# Fitting a nanobody to a largely nonpolar surface

A surface rich in leucine, isoleucine and aromatic side chains poses a chemical problem: a binder must cover it closely while accommodating the acidic residues and backbone groups scattered across it. Here that surface belonged to the UDP-3-O-[3-hydroxymyristoyl] glucosamine N-acyltransferase non-repeat region domain-containing protein from Marinobacter, and the binder was a 121-residue nanobody.

Target sequence: MELTMTKRSYRLGDIASELGAELKGNPDTEINGLATLQAASPGQIAFLANPSYGRYLTETSASAVILSQSTADQCPTNVLLLDNPYLAMLA

Starting nanobody: QVQLQESGGGLVQAGGSLRLSCAASGRTSSIILNGWFRQAPGKEREFVAAILGRFRLTNYADSVKGRFTISRDNAKNTVYLQMNSLKPEDTAVYYCAALVYLRGGETKNYWGQGTQVTVSS

Backbone model:
């Protein structure tokens, strides 16, 4: 049984804007869950807490992944970039 | 630099409830993800719950689904773990964690010092 009595679904573009992240992909992607990279399924946004797990990017079922710039090119799905070049300039 | 301080632990009877708090200070606007982990005596630290930034996007370990709720008060930069229907198996030190964006695109985890939760029969 799911705990949440009211599920929230967010547009990926809205998530990107709130986090200050650059979005590579479809801003209309619906996100209704959060998962680790290896456990993610469709509809979920995943995060990569350890750079060495970047090699699993090609296998993920996540609808979006939060990544640094160094690993973004390997991602087969939508990416939220947090490596913002604004440490010199904000995009 | 983010500092995390847990509070709200204690002794509670089985079936009871506790609410843990994790107050964040420092560069709290750089927090991407908040989480709770726990470590019981003789066991490895395990994931309990996570919440993405300021959203209601949450994830729970199977062992706590339906009983625990993670939430965030954005104005106070505080994350909560509401623990209901507590069992002796929930006895552990509970740690708050944050994944933080650093300059140059790096991320880093920050941890609190932990708060003891003891569930007696």
């Amino acid at each position: 049984m799911e705990l949440t009595m009211t599920k929230r679904s967010y547009r990926l573009g809205d998530i990107a804007s709130e986090l200050g992240a650059e979005l590579k992909g479809n801003p209309d992607t619906e996100i209704n869950g959060l998962a680790t990279l290896q456990a993610a399924s469709p509809g979920q946004i995943a995060f990569l807490a350890n750079p060495s797990y970047g090699r699993y990017l090609t296998e993920t079922s996540a609808s979006a992944v939060i990544l640094s710039q160094s690993t973004a090119d390997q991602c087969p799905t939508n990416v939220l970039l947090l490596d913002n070049p604004y440490l010199a300039m904000l995009a | 630099q983010v500092q995390l301080q847990e509070s709200g632990g204690g002794l509670v009877q089985a079936g009871g409830s506790l609410r843990l708090s994790c107050a964040a200070s420092g560069r709290t606007s750089s927090i991407i993800l908040n989480g709770w982990f726990r470590q019981a005596p003789g066991k490895e630290r395990e994931f309990v719950a996570a919440i993405l930034g300021r959203f209601r996007l949450t994830n729970y370990a199977d062992s706590v689904k339906g009983r625990f709720t993670i939430s965030r008060d954005n104005a106070k930069n505080t994350v909560y773990l509401q623990m209901n229907s507590l069992k002796p198996e929930d006895t552990a030190v509970y740690y708050c964690a944050a994944l933080v964006y650093l300059r140059g695109g790096e991320t880093k985890n920050y941890w609190g010092q932990g708060t003891q939760v003891t569930v007696s029969s």

All structures and binding outcomes were computer predictions, not measurements. Numbering ran sequentially along each chain, without an antibody scheme.

Initially, the binder's CDR2 loop supplied most contacts, reaching target residues including Y10, I15, E18 and L34. CDR1 lay against target L34, F47 and L82, and CDR3 also met L82.

## 1. F55P

The F55P mutant was predicted to be less able to bind than the starting design. The phenylalanine in CDR2 had rested against target Y10, I15 and E18. Proline removed the aromatic ring and restricted the backbone, but no reliable pose emerged to show which mattered.

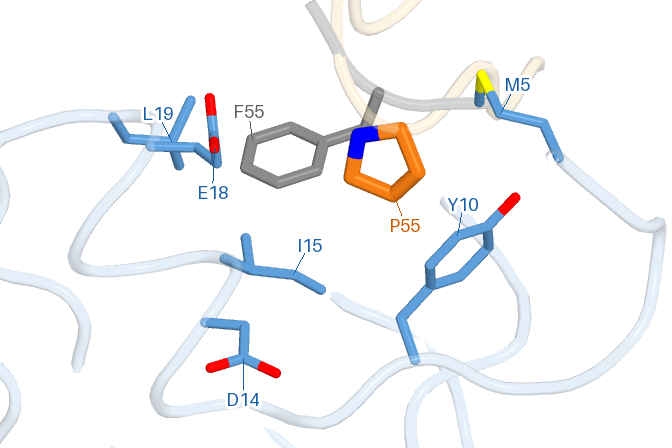
F55P beside target Y10, I15 and E18, with the old side chain gray, the new one orange and target residues blue. Each close-up shows one of several predicted models, with close polar atoms joined by dashes; some don't hold up in repeat predictions, and the text doesn't count them.

## 2. N59L

N59L lowered the predicted affinity. This CDR2 asparagine had lain against target L34 and hydrogen-bonded to its backbone. A leucine side chain cannot make that bond, a plausible cause, although the mutant could not be placed with confidence. The starting design remained the running best.

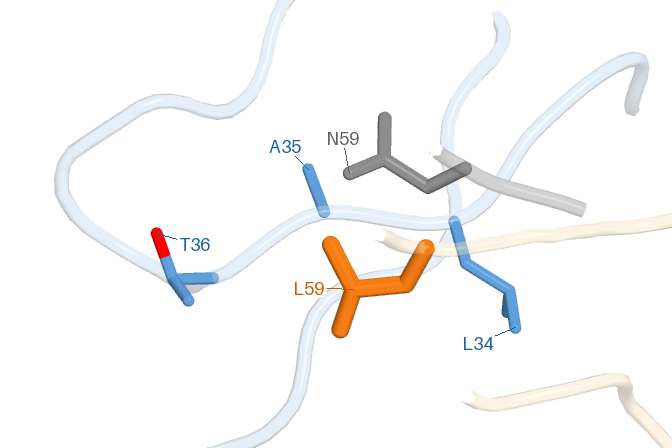
N59L beside target L34, A35 and T36.

## 3. Y101R

The Y101R mutant was expected to bind far more strongly, and became the running best. In CDR3, tyrosine had leaned on target L82, whereas arginine lay against target G20 and hydrogen-bonded to the backbone of L19 and G20. Its long reach and multiple donors probably suited those carbonyls. Binder T107 and N109 also gained hydrogen bonds to target D83 and N84, respectively, suggesting that the whole loop was better seated.

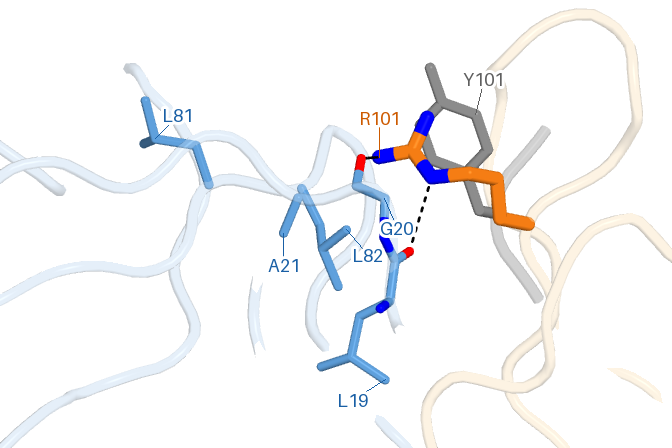
Y101R beside target L19, G20 and L82, with the old binder laid onto the new pose.

## 4. T58I

Introduced into the Y101R design, T58I was roughly neutral for predicted binding and was not kept. Both side chains merely grazed target L34 from CDR2. Contacts shifted elsewhere, with binder R45 and Y95 reaching target M89 and binder N109 losing a hydrogen bond, to no clear net effect.

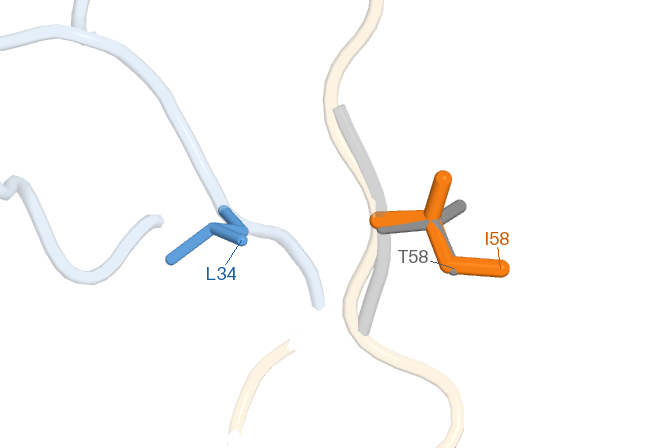
T58I beside target L34.

## 5. A50V

A50V weakened the modelled interaction with the target. The CDR2 alanine had lightly brushed target L34, F47 and L87. Valine pressed against target F47, but binder L33 and the binder's own F47 lost contact with that ring, and binder L52 left target L34. The added bulk apparently gained its contact at its neighbours' expense.

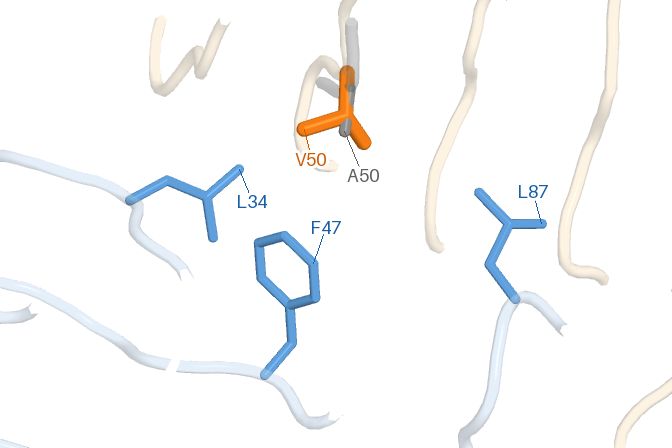
A50V beside target L34, F47 and L87.

## 6. L52E

With L52E installed, the nanobody was predicted to be a far inferior binder. The CDR2 leucine had nestled against target L34 and I45; glutamate met target L19 instead, and binder L33 lost target F47 and L87. Despite some new contacts elsewhere, stripping water from a carboxylate in such nonpolar surroundings probably cost too much.

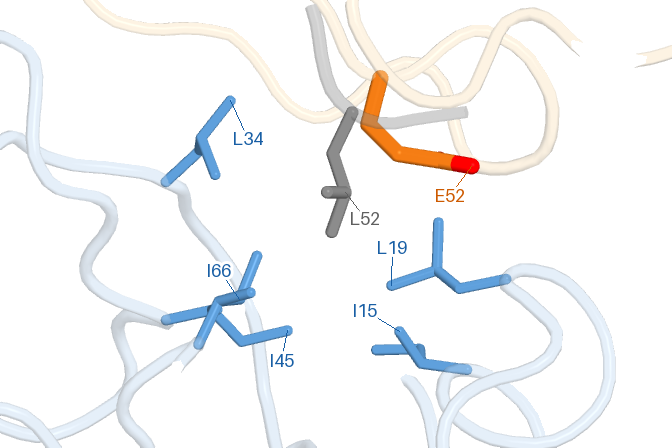
L52E beside target L19, L34 and I45.

## 7. F55P

Made now alongside Y101R, F55P left the nanobody better able to bind in the prediction, and this double mutant became the running best. Proline kept the contacts with target Y10 and I15 but gave up E18. Binder L33 gained target L34, and binder F37 gained target A49 and M89, while binder I32 left target L19 and binder L52 left target L34 and I45.

The same edit had hurt the starting design. Perhaps the stiffer turn became useful only once R101 anchored CDR3. An edit's value thus depended on the sequence around it.

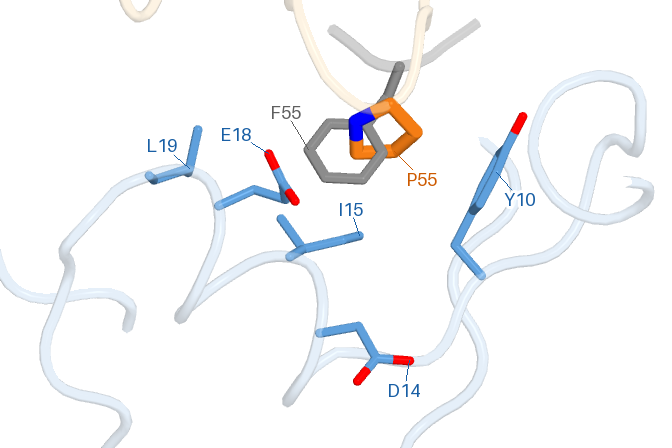
F55P beside target Y10, I15 and E18.

## 8. P55M

P55M sharply lowered the computed affinity. Methionine retained target Y10 and I15 and added E18 and L19, yet the surrounding changes that had accompanied proline were reversed. More local contact did not compensate, suggesting that loop shape mattered more than side-chain reach.

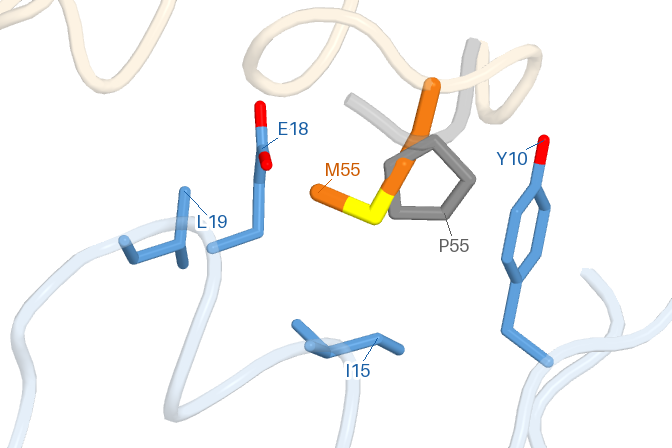
P55M beside target Y10, I15, E18 and L19.

## 9. K108Q

The K108Q mutant was expected to bind about as strongly as the running best and was not kept. Lysine and glutamine alike only skimmed target N84, so the charge at this CDR3 position seemed to contribute little. Neighbouring binder N109 traded packing against target L87 and A88 for a hydrogen bond to the Y86 backbone.

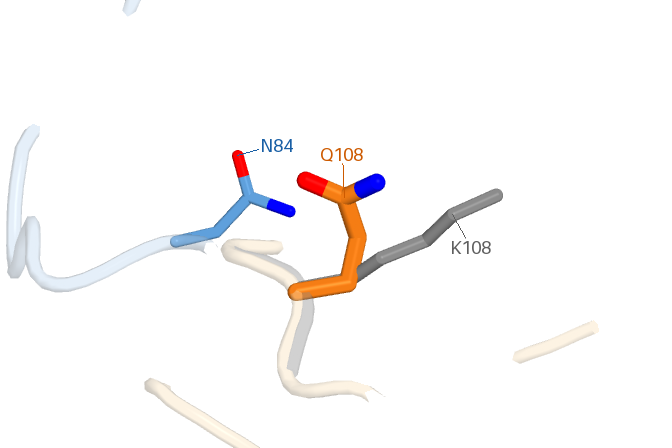
K108Q beside target N84.

## 10. L99F

Introduced into the running best, L99F was a major setback for predicted binding. The CDR3 leucine had sat against target P85. A larger, rigid ring may not have fitted there, but the mutant yielded no dependable pose in which to check.

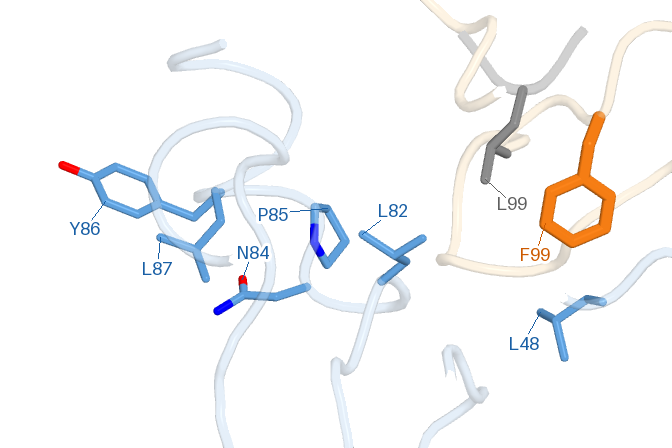
L99F beside target L82, P85 and L87.

## 11. N109S

N109S left the modelled strength of the interaction essentially unchanged and was not carried forward. The CDR3 asparagine had contacted target L87 and A88 and hydrogen-bonded to the A88 backbone; serine hardly reached that segment. Binder F37, R45 and Y95 also lost their packing against target M89. New contacts may have compensated, as binder A97 and L99 met target L87 and binder W111 met target A88.

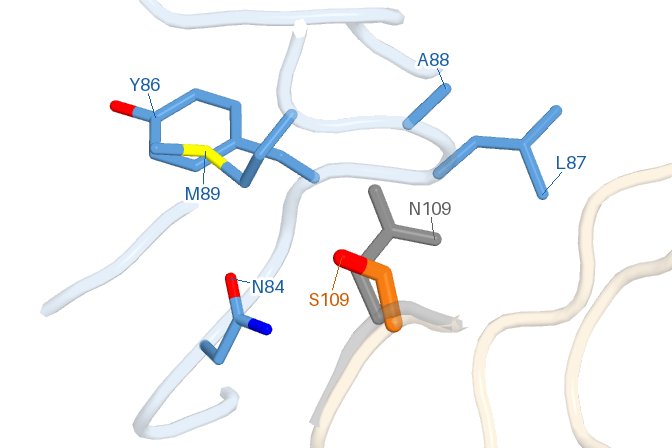
N109S beside target L87, A88 and M89.

## 12. P55A

With P55A installed, the nanobody was predicted to be an inferior binder. Alanine made a backbone hydrogen bond to target Y10 but lacked proline's packing against Y10 and I15, and the binder framework lost contacts with target M89. As with methionine, binder I32 returned to target L19 and binder L52 to target L34, consistent with proline holding a distinct arrangement.

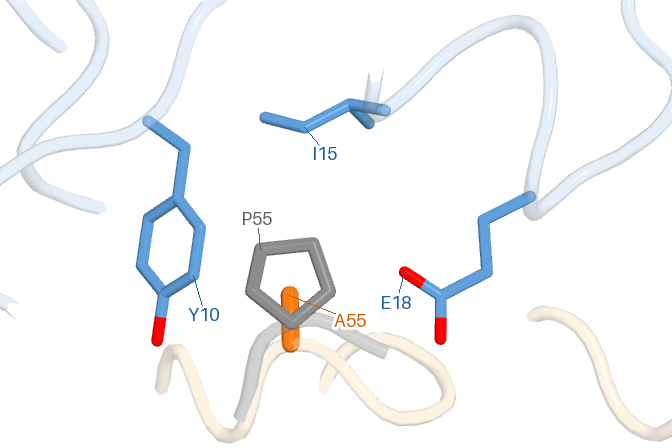
P55A beside target Y10, I15 and E18.

## 13. N109H

The N109H mutant was computed to be less able to bind. Histidine left target L87 and A88 for M89, touching it and bonding to its backbone, while binder F37, R45 and Y95 lost their packing there. Serine had shed the same framework contacts without penalty, so those losses alone did not explain the result. The larger ring may have been harder to accommodate.

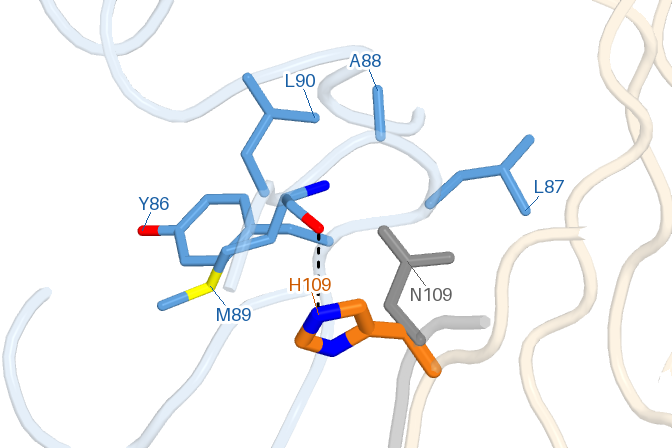
N109H beside target L87, A88 and M89.

## 14. L52F

L52F greatly reduced the predicted affinity. In the running best, leucine touched target L19; phenylalanine reached L34 and I66 as well. However, binder L33 lost target L34, and binder F37 lost target A49 and M89. Together with the glutamate result, this suggested that the position needed both nonpolar character and moderate size.

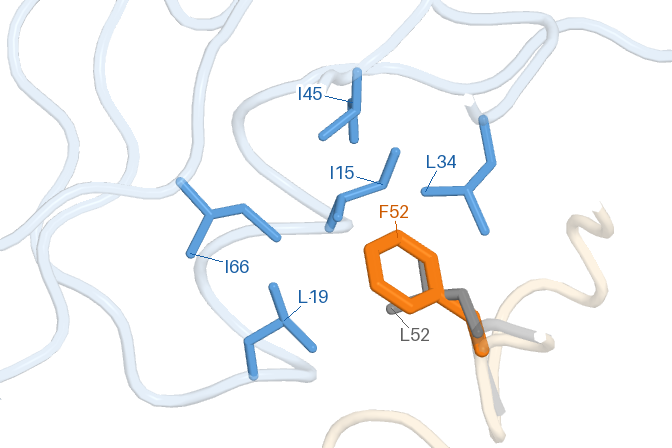
L52F beside target L19, L34 and I66.

## 15. L57K

The L57K mutant was expected to bind far less strongly. The CDR2 leucine had rested on target Y10 and G33. Replacing a branched hydrocarbon with a flexible, charged chain plausibly spoiled that fit, though the mutant's pose was too uncertain to interpret.

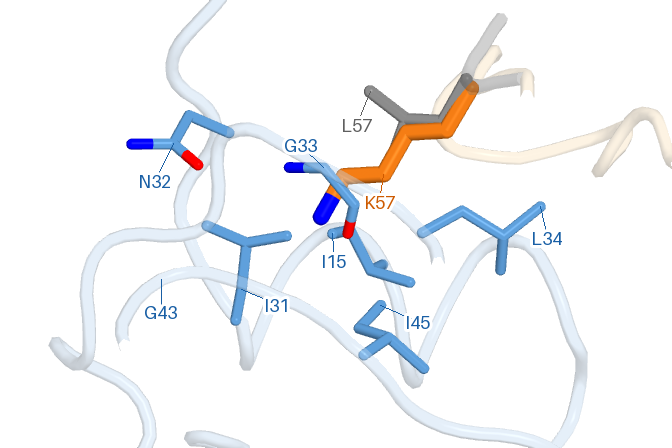
L57K beside target I31, G33 and L34, with the mutant laid onto the earlier design's pose.

## 16. G35S

Introduced into the running best, G35S was a large setback for modelled binding. Both residues made only glancing contact with target L87 from CDR1, so direct contacts offered no explanation. Binder L33 lost target L34, and binder F37 and Y95 lost target M89, hinting that even a small side chain disturbed the surrounding surface.

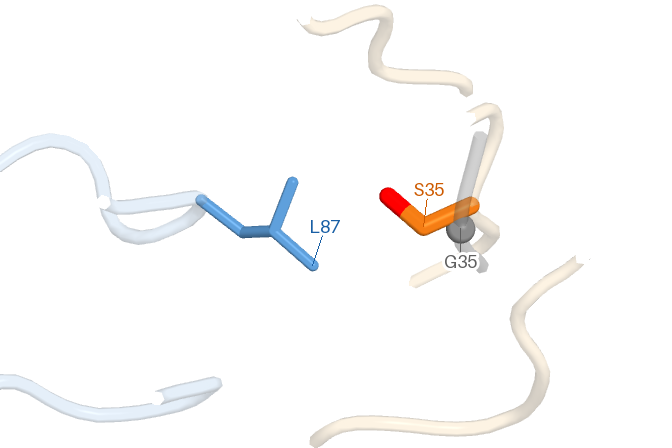
G35S beside target L87.

## The final design and what the target wanted

The overall best was mutant 7, carrying Y101R and F55P. It was predicted to bind far better than the start, with a confidently modelled interface.

Final nanobody: QVQLQESGGGLVQAGGSLRLSCAASGRTSSIILNGWFRQAPGKEREFVAAILGRPRLTNYADSVKGRFTISRDNAKNTVYLQMNSLKPEDTAVYYCAALVRLRGGETKNYWGQGTQVTVSS

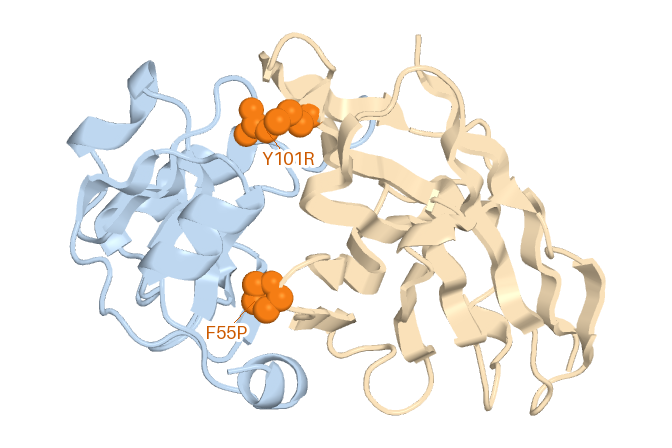
The final complex, with the target pale blue, the binder pale orange and the side chains changed by F55P and Y101R as orange spheres.

The predictions favored a closely fitted nonpolar surface secured by hydrogen bonds to the target backbone. The polar anchors were binder R101 at target L19 and G20, binder N59 at target L34, and binder T107 at target D83 and N84. For packing, they favored leucine at binder positions 52, 57 and 99, and proline at 55 once R101 was present. Binder L33 and framework residues F37, R45, F47, Y95 and W111 extended the interface, although none was edited.

They also favored keeping binder G35 and A50 small, while T58I, K108Q and N109S were tolerated. The changes to avoid in the binder were glutamate at 52, lysine at 57, aromatic bulk at 52, 99 or 109, and loss of the hydrogen-bonding side chain at 59. Extra contact at one position often brought no predicted benefit when contacts elsewhere were lost.